The target is hydroxynaphthalene reductase-like protein Arp2.

Target sequence: MTSSSPYNAASLFGVKDLVAVVTGGGSGLGAITTHALVANGAKAVYILGRREEALLATKKNASNTDVVHTIVCDVTSKDCLTAATNLVREETGYINVLYANSGVIKAAPAPFDASDDIKSLQQKLWKPDMEDFTNTLHVNVTGAFYTAIAFLDLLDEGNKRAIVAEKSQIILTSSIASFSRMPLAGFAYSTSKAAITELTKQLSSTLAQYKIRVNAIAPGLFPSEMTQDMPYIYENRKRPKGRGRPNFKHGATRENRN

Starting binder sequence: MSIRRRVFRITIETDDGPVAIALMVVESDDEGGADNIIMLQPLDEDSNDNTFAIVMLLLIRFDNNIDDDDDGTPTATNRRGERVRYRVRVRRL

In silico complex, binder last:
């Protein structure tokens, strides 16, 4: 590791002896997180993903390749998750952080705006395959949930061993799309990320008695059209009754890197 | 609403100026027994992978005791044992 590494924050944010699992670790935010953990002292980082070549590239580019362990795994497969948890259990016996970052964008419609008449809008919204819509939710929501559940005993063991000061944590990748009324990445993706935001809250309350923290990171650009309301959106402000959070976009660009 | 929500601006600085900015939304459940953090990470053209990495490391290290005070996190010692002035400023919005 060189002194100029962009992921080295050891003196401020060191993670010495931490054991992590990162899904979607072959690219984007998963790879960035993996490299940051390695550069700042993680004992082991297990990276899961469907593409072996991508996982190996993340491993090769880490400042310490021996700390990164690749596991080819489809997070929508319970058999795969079981095999992954068994491998981690055999090698370390615990984890401290699960970063459930796997995700896809499918079923985005052709662009539409106020100039579409209702028939044009209907055609654009109808054309994406229903199966792609379902698969987006399956990977982004179902996959994240069962990944979290699969690793609960290892997260609990992390707390019991107390090798690191912090209590065990699940981190989920949401998106500013979860808060946007403009579904720029499409309705399937945006609603899947809103579900992740809510799942974070529900898991946090469910797991609090076990001292397992559940949080989310929601990446996104602040485009000029959306930033007009940014203080309103991010501040503790009164919301319209019965609706979710206000609009954002562009949070998915880092998640979509191949 | 029964849900408490607090929004904070997080700035991570060195002596040379800001290195990362994020928005932290903290929500408490109805019983007050659990907080969850949603960390909003702006990624603009000047952002880099190090900015996201620093915010992620902060989230990993963050405890759930978030005060409304203006206090920052204490300084830390760098990898060579030198004390470097990193400040985490937390400001409620």
């Amino acid at each position: 590791m060189t002194s100029s590494s962009p992921y080295n924050a050891a003196s401020l944010f060191g993670v010495k002896d931490l054991v992590a699992v990162v899904t979607g670790g072959g690219s984007g935010l998963g790879a960035i997180t993996t490299h940051a953990l390695v550069a700042n002292g993680a004992k082991a980082v297990y990276i899961l993903g469907r593409r072996e070549e991508a996982l190996l590239a993340t491993k090769k580019n880490a400042s310490n390749t021996d700390v990164v362990h690749t596991i080819v795994c489809d997070v929508t497969s319970k058999d795969c998750l079981t095999a992954a948890t068994n491998l981690v259990r055999e090698e370390t016996g615990y984890i401290n952080v699960l970063y459930a970052n796997s995700g896809v964008i499918k079923a985005a419609p052709a662009p539409f705006d106020a100039s579409d008449d209702i028939k044009s809008l209907q055609q654009k919204l109808w054309k994406p395959d229903m199966e792609d819509f379902t698969n987006t939710l399956h990977v982004n929501v179902t996959g994240a949930f069962y990944t979290a559940i699969a690793f609960l005993d290892l997260l609990d063991e992390g707390n019991k061993r107390a090798i690191v000061a912090e209590k065990s944590q699940i981190i989920l990748t949401s998106s500013i799309a979860s808060f946007s009324r403009m579904p720029l990445a499409g309705f399937a993706y945006s609603t899947s990320k809103a579900a992740i935001t809510e799942l974070t809250k529900q898991l946090s309350s469910t797991l609090a008695q076990y001292k397992i923290r559940v949080n989310a990171i929601a990446p996104g650009l602040f485009p000029s059209e959306m930033t007009q309301d940014m203080p309103y959106i991010y501040e503790n402000r009164k919301r319209p009754k019965g609706r979710g959070r206000p609009n954002f976009k562009h949070g998915a660009t880092r998640e979509n890197r191949n | 609403m029964s849900i408490r929500r607090r929004v904070f601006r997080i700035t991570i600085e060195t002596d040379d100026g800001p290195v990362a900015i994020a928005l932290m939304v903290v929500e408490s459940d109805d019983e007050g027994g659990a907080d969850n953090i949603i960390m909003l990470q702006p990624l603009d053209e000047d952002s880099n992978d190090n900015t996201f990495a620093i915010v992620m490391l902060l989230l990993i290290r963050f405890d759930n005791n978030i005060d409304d005070d203006d206090d920052g996190t204490p300084t830390a010692t760098n990898r060579r044992g030198e004390r470097v002035r990193y400040r985490v400023r937390v400001r409620r919005l």

All structures here are computed, and calculation rather than experiment decides whether a swap strengthens binding, weakens it or leaves it alone.

## Mutant 1: A34Q

A34Q, in the binder's third strand, is predicted to bind about as tightly as the starting design, which serves as the reference. Alanine only grazes the target, whereas glutamine lies against target A208 and hydrogen-bonds to the backbone of S204 and I212. The binder also shifts, losing hydrogen bonds from its D35 and I60, which may cancel the gain. The swap is not kept.

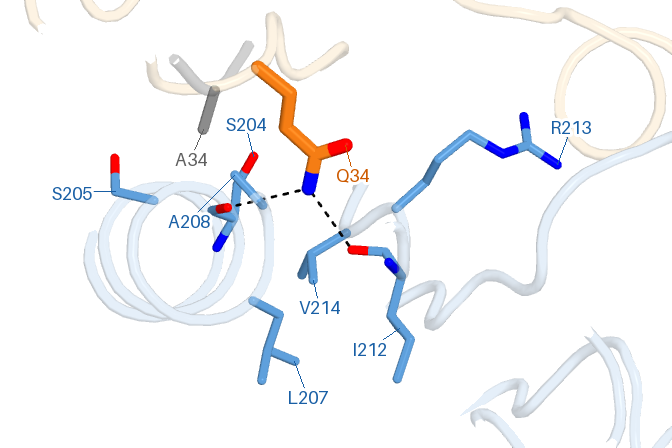
A34Q near target S204, A208 and I212, with the old side chain gray, the new one orange and target residues blue. Throughout, dashed lines are the polar contacts of just the one model drawn; the text goes by what most predictions agree on, which may be fewer bonds.

## Mutant 2: Y86K

The calculation is indifferent to Y86K in the fifth strand. Both residues rest against target L12, so the hydrocarbon stem of lysine can apparently stand in for the aromatic ring. Tyrosine stays.

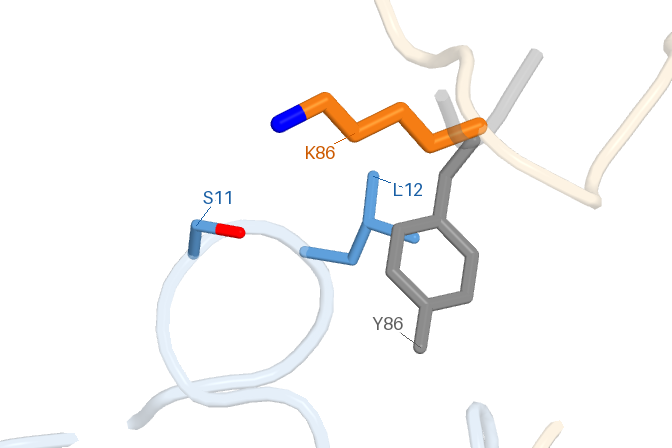
Y86K beside target S11 and L12.

## Mutant 3: L43I

L43I, in the loop after the third strand, leaves predicted binding much as it was. Either isomer touches target G220 and forms a backbone hydrogen bond with it. Isoleucine also reaches target P219 as the binder shifts, but this brings no evident advantage and the reference stands.

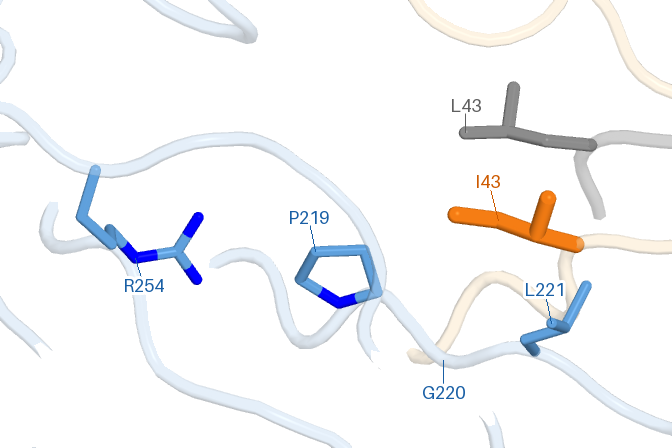
L43I with target P219, G220 and L221.

## Mutant 4: N36I

With N36I in the third strand, the binder is predicted to bind more tightly, and this mutant becomes the reference. Asparagine lies against target K201. Isoleucine instead sits against target N215, and its backbone hydrogen-bonds to that residue and to the backbone of A216.

In the starting design this role belongs to binder I37. Likewise, binder I38 now pairs with target A216 and A218, the original partners of binder M39. The strand thus appears to slip by one residue along the target's strand. Isoleucine is hydrophobic and β-branched, well suited to an extended chain, and may stabilize this new alignment.

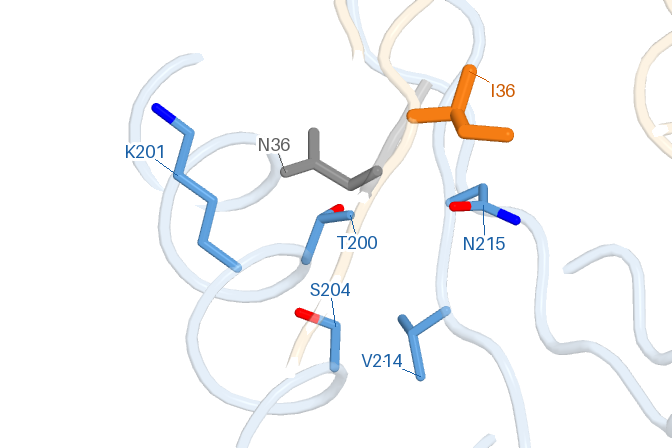
N36I among target K201, S204, V214 and N215.

## Mutant 5: E27R

E27R, in the second strand, is neither favored nor disfavored against the new reference. Glutamate forms a salt bridge with target K201, while arginine puts a positive charge against the same lysine. The bridge may be worth little, or new contacts from binder L57 and L58 to target A36 and L12 may compensate. Glutamate is retained.

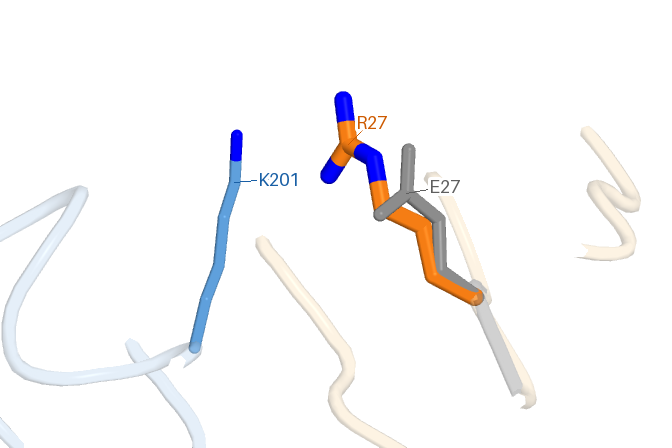
E27R beside target K201, with the old binder overlaid on the new pose.

## Mutant 6: I36S

I36S is predicted to bind far more weakly, so isoleucine stays. Serine gives up the links to target N215 and A216 and lies against K201, as asparagine does. Binder I38 loses its backbone pairing with target A216 and A218, and the shift brings binder R5 close to the like charge of target K201.

Both polar residues at position 36 therefore lack the pairing seen with isoleucine. The likely lesson is that a side chain can decide whether backbone hydrogen bonds form, even without taking part in them.

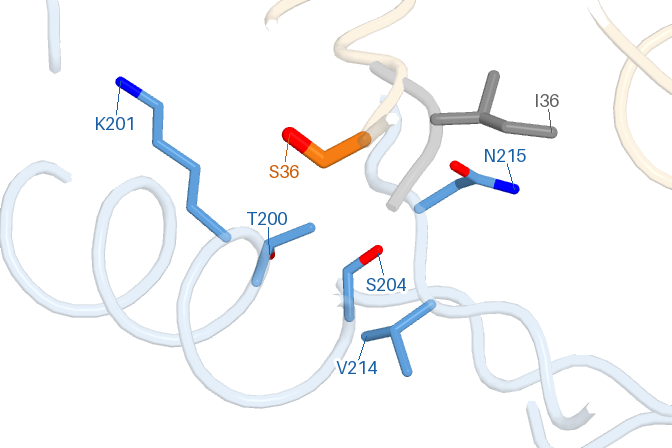
I36S among target K201, S204, V214 and N215.

## Mutant 7: F62E

Predicted binding holds steady with F62E, in the loop after the binder's helix. This position hydrogen-bonds to target R213 through its backbone, which glutamate supplies as readily as phenylalanine. The added negative charge forms no salt bridge, and the swap is set aside.

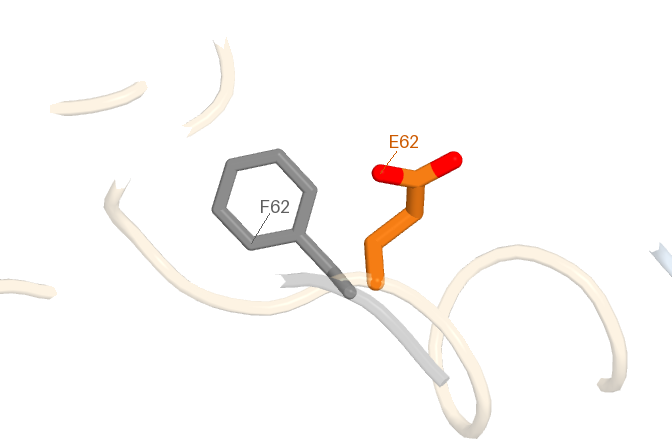
F62E, with no target residue near enough to be drawn.

## Mutant 8: F62W

F62W also comes out level with the reference. The backbone bond to target R213 persists, and a shift brings binder L58 and R61 against target L12. The larger ring finds no steady contact of its own, which may explain the tie. Phenylalanine remains.

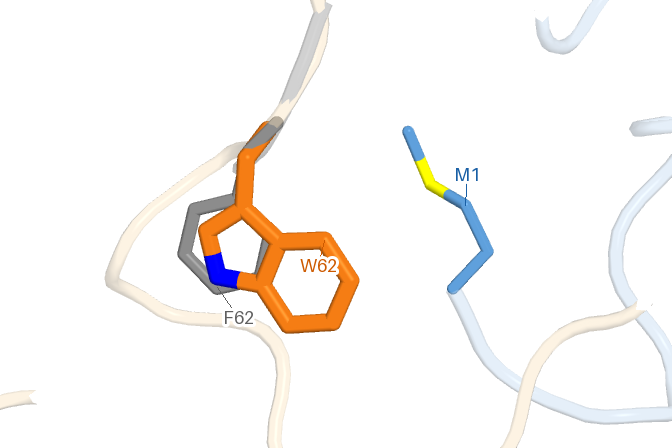
F62W near target M1, with the old binder overlaid on the new pose.

## Mutant 9: E27K

The mutant carrying E27K is expected to bind about as well as the reference, and is not carried forward. Lysine, like arginine, replaces the salt bridge to target K201 with a like charge nearby. Tolerance of both reversals suggests that this ion pair contributes little, as is common where water can screen charges.

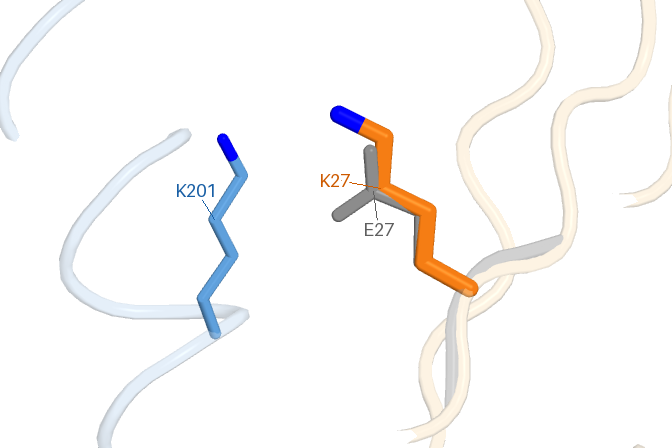
E27K beside target K201, with the old binder overlaid on the new pose.

## Mutant 10: D35S

D35S, in the third strand, makes no clear difference to predicted binding. Aspartate leans on target K201, which the shorter serine only brushes. In the shifted complex, binder I37 takes up contact with that lysine and binder Q41 engages target L221 and the backbone of F222, perhaps making up the loss. The reference is unchanged.

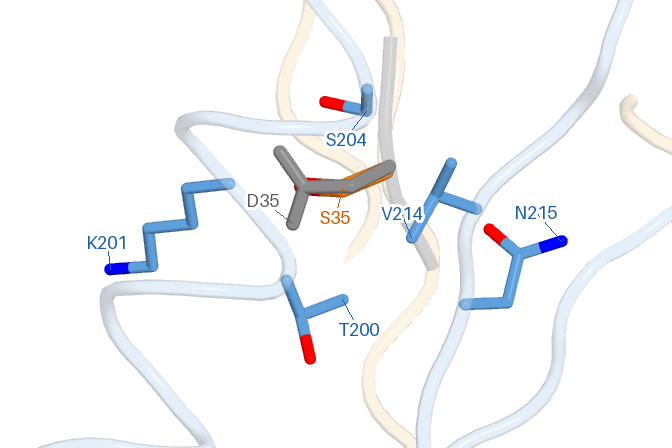
D35S near target K201, S204 and N215, with the old binder overlaid on the new pose.

## Mutant 11: D49S

In the binder's helix, D49S is computed to be neutral and is not adopted. Serine touches target I32 just as aspartate does. A hydrocarbon side chain offers a carboxylate no polar partner, so the charge is probably dispensable here.

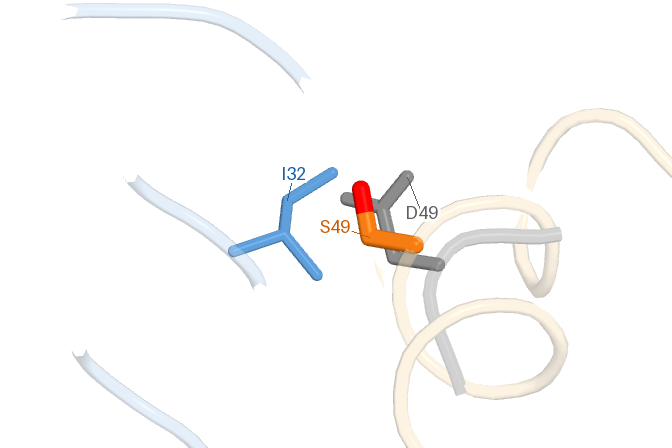
D49S beside target I32.

## Mutant 12: D49L

D49L likewise preserves predicted affinity. Leucine keeps the contact with target I32 and is chemically a better match for it, while binder L40 and F52 gain contacts with target F222. The contacts do not explain why no benefit follows. Aspartate stays.

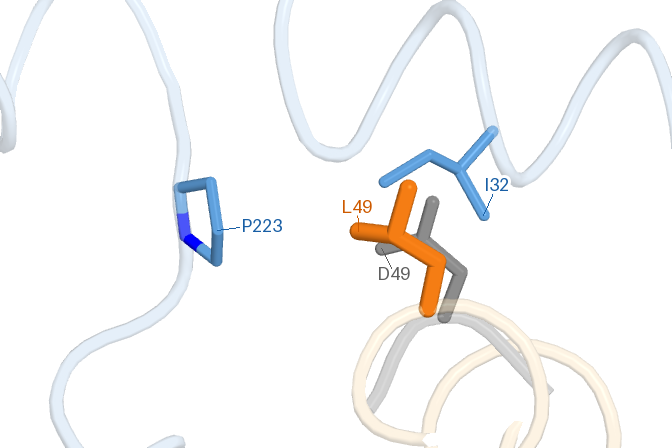
D49L with target I32 and P223.

## Mutant 13: P74I

The calculation favors P74I, in the fourth strand, and the swap joins N36I in the reference. Proline makes no lasting contact with the target, whereas isoleucine settles against target F13. The binder's helix gains contacts too: V55 with target I217, L57 with target A36 and L58 with target L12. Meanwhile binder L59 leaves target I217, and binder I60 loses its hydrogen bond to target R213.

The gain plausibly comes from covering more of the hydrophobic patch around target F13. Replacing proline also restores a backbone NH and may steady the strand, and this mutant cannot separate the two effects.

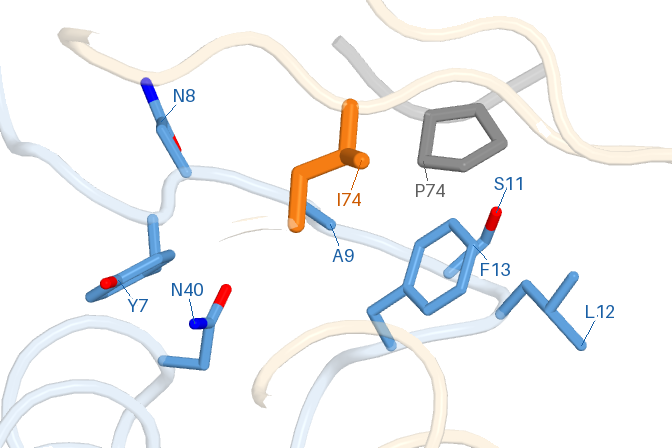
P74I near target Y7, L12 and F13.

## Mutant 14: F62I

Against the updated reference, F62I is predicted to bind neither more tightly nor more weakly, and is dropped. The backbone bond to target R213 survives again, and binder I60 regains its own. Aromatic, acidic and aliphatic residues all serve at position 62, as expected of a contact made by the main chain.

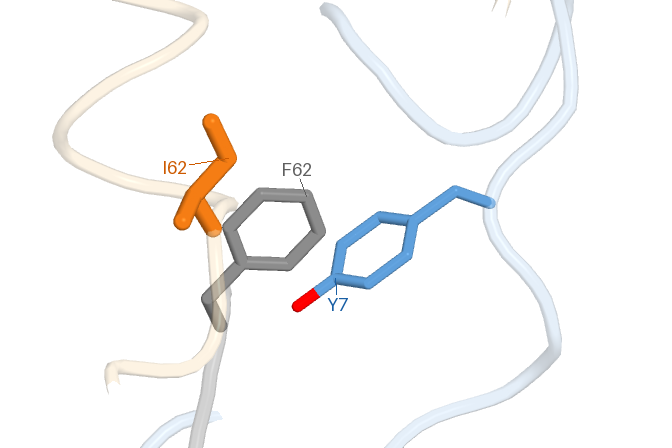
F62I near target Y7.

## Mutant 15: D35N

The calculation shows no preference for D35N, so the reference holds. Asparagine has nearly the shape of aspartate and rests on target K201 as well. Together with D35S, this suggests that position 35 needs no negative charge despite the neighboring lysine.

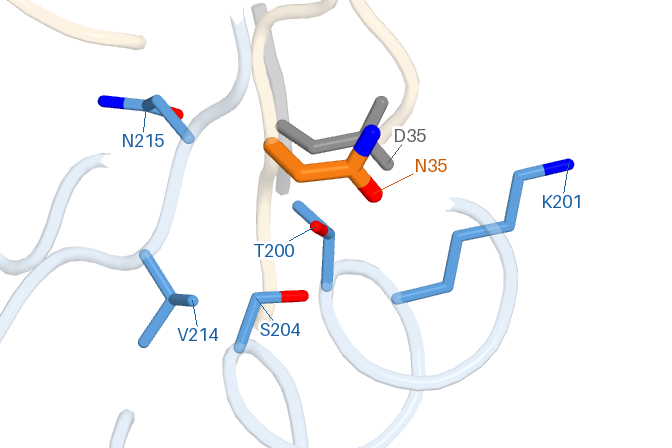
D35N near target K201, S204 and N215.

## Mutant 16: D70L

D70L, in the fourth strand, leaves modelled affinity about the same and is not kept. Aspartate only skims target L12, and leucine finds no consistent partner. Elsewhere, binder L40 and F52 meet target F222 while binder N64 loses its hydrogen bonds to target R213 and N215, changes that may offset each other.

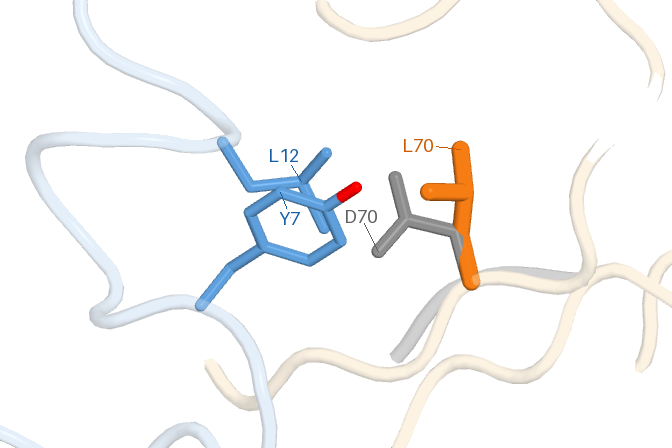
D70L near target Y7 and L12.

## What the target favors

The best design carries N36I and P74I and is predicted to bind far more tightly than the start, with a confidently modelled interface.

Final binder sequence: MSIRRRVFRITIETDDGPVAIALMVVESDDEGGADIIIMLQPLDEDSNDNTFAIVMLLLIRFDNNIDDDDDGTITATNRRGERVRYRVRVRRL

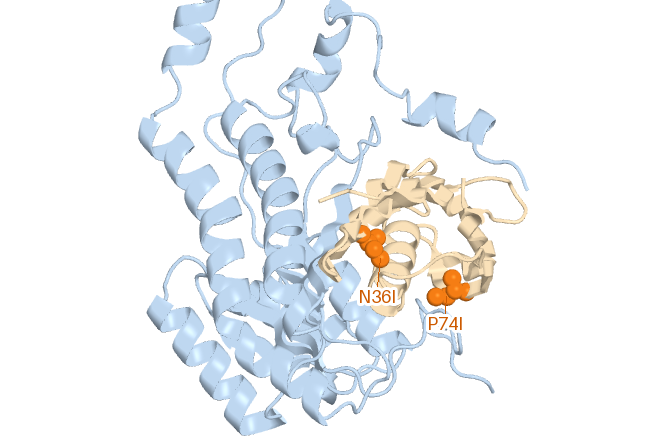
The whole final complex, with the target pale blue, the binder pale orange and the side chains from N36I and P74I as orange spheres.

The predictions favor a binder strand that pairs backbone to backbone with target A216, A218 and G220, here through binder I36, I38 and L40. Alongside it, binder M39 and P42 cover target F179 and F222. Position 36 appears to set the alignment and does best with hydrophobic, β-branched isoleucine. Asparagine and especially serine are to be avoided there.

They also favor nonpolar cover for target F13, with isoleucine preferred to proline at binder position 74. Binder I54, L57, L58 and V88 surround the same ring, while F52, V55, M56 and L59 of the helix face a surface that includes target L29, I32, Y99, I171 and I217. The case for keeping these other binder residues hydrophobic rests on modelled contacts alone, since none is varied.

Binder positions 27, 34, 35, 43, 49, 62, 70 and 86 accept every swap tried without a clear predicted gain or loss. Matching the charge of target K201 seems to matter little, and added contacts do not always help. What the predictions reward is a well-aligned strand and hydrophobic packing around target F13.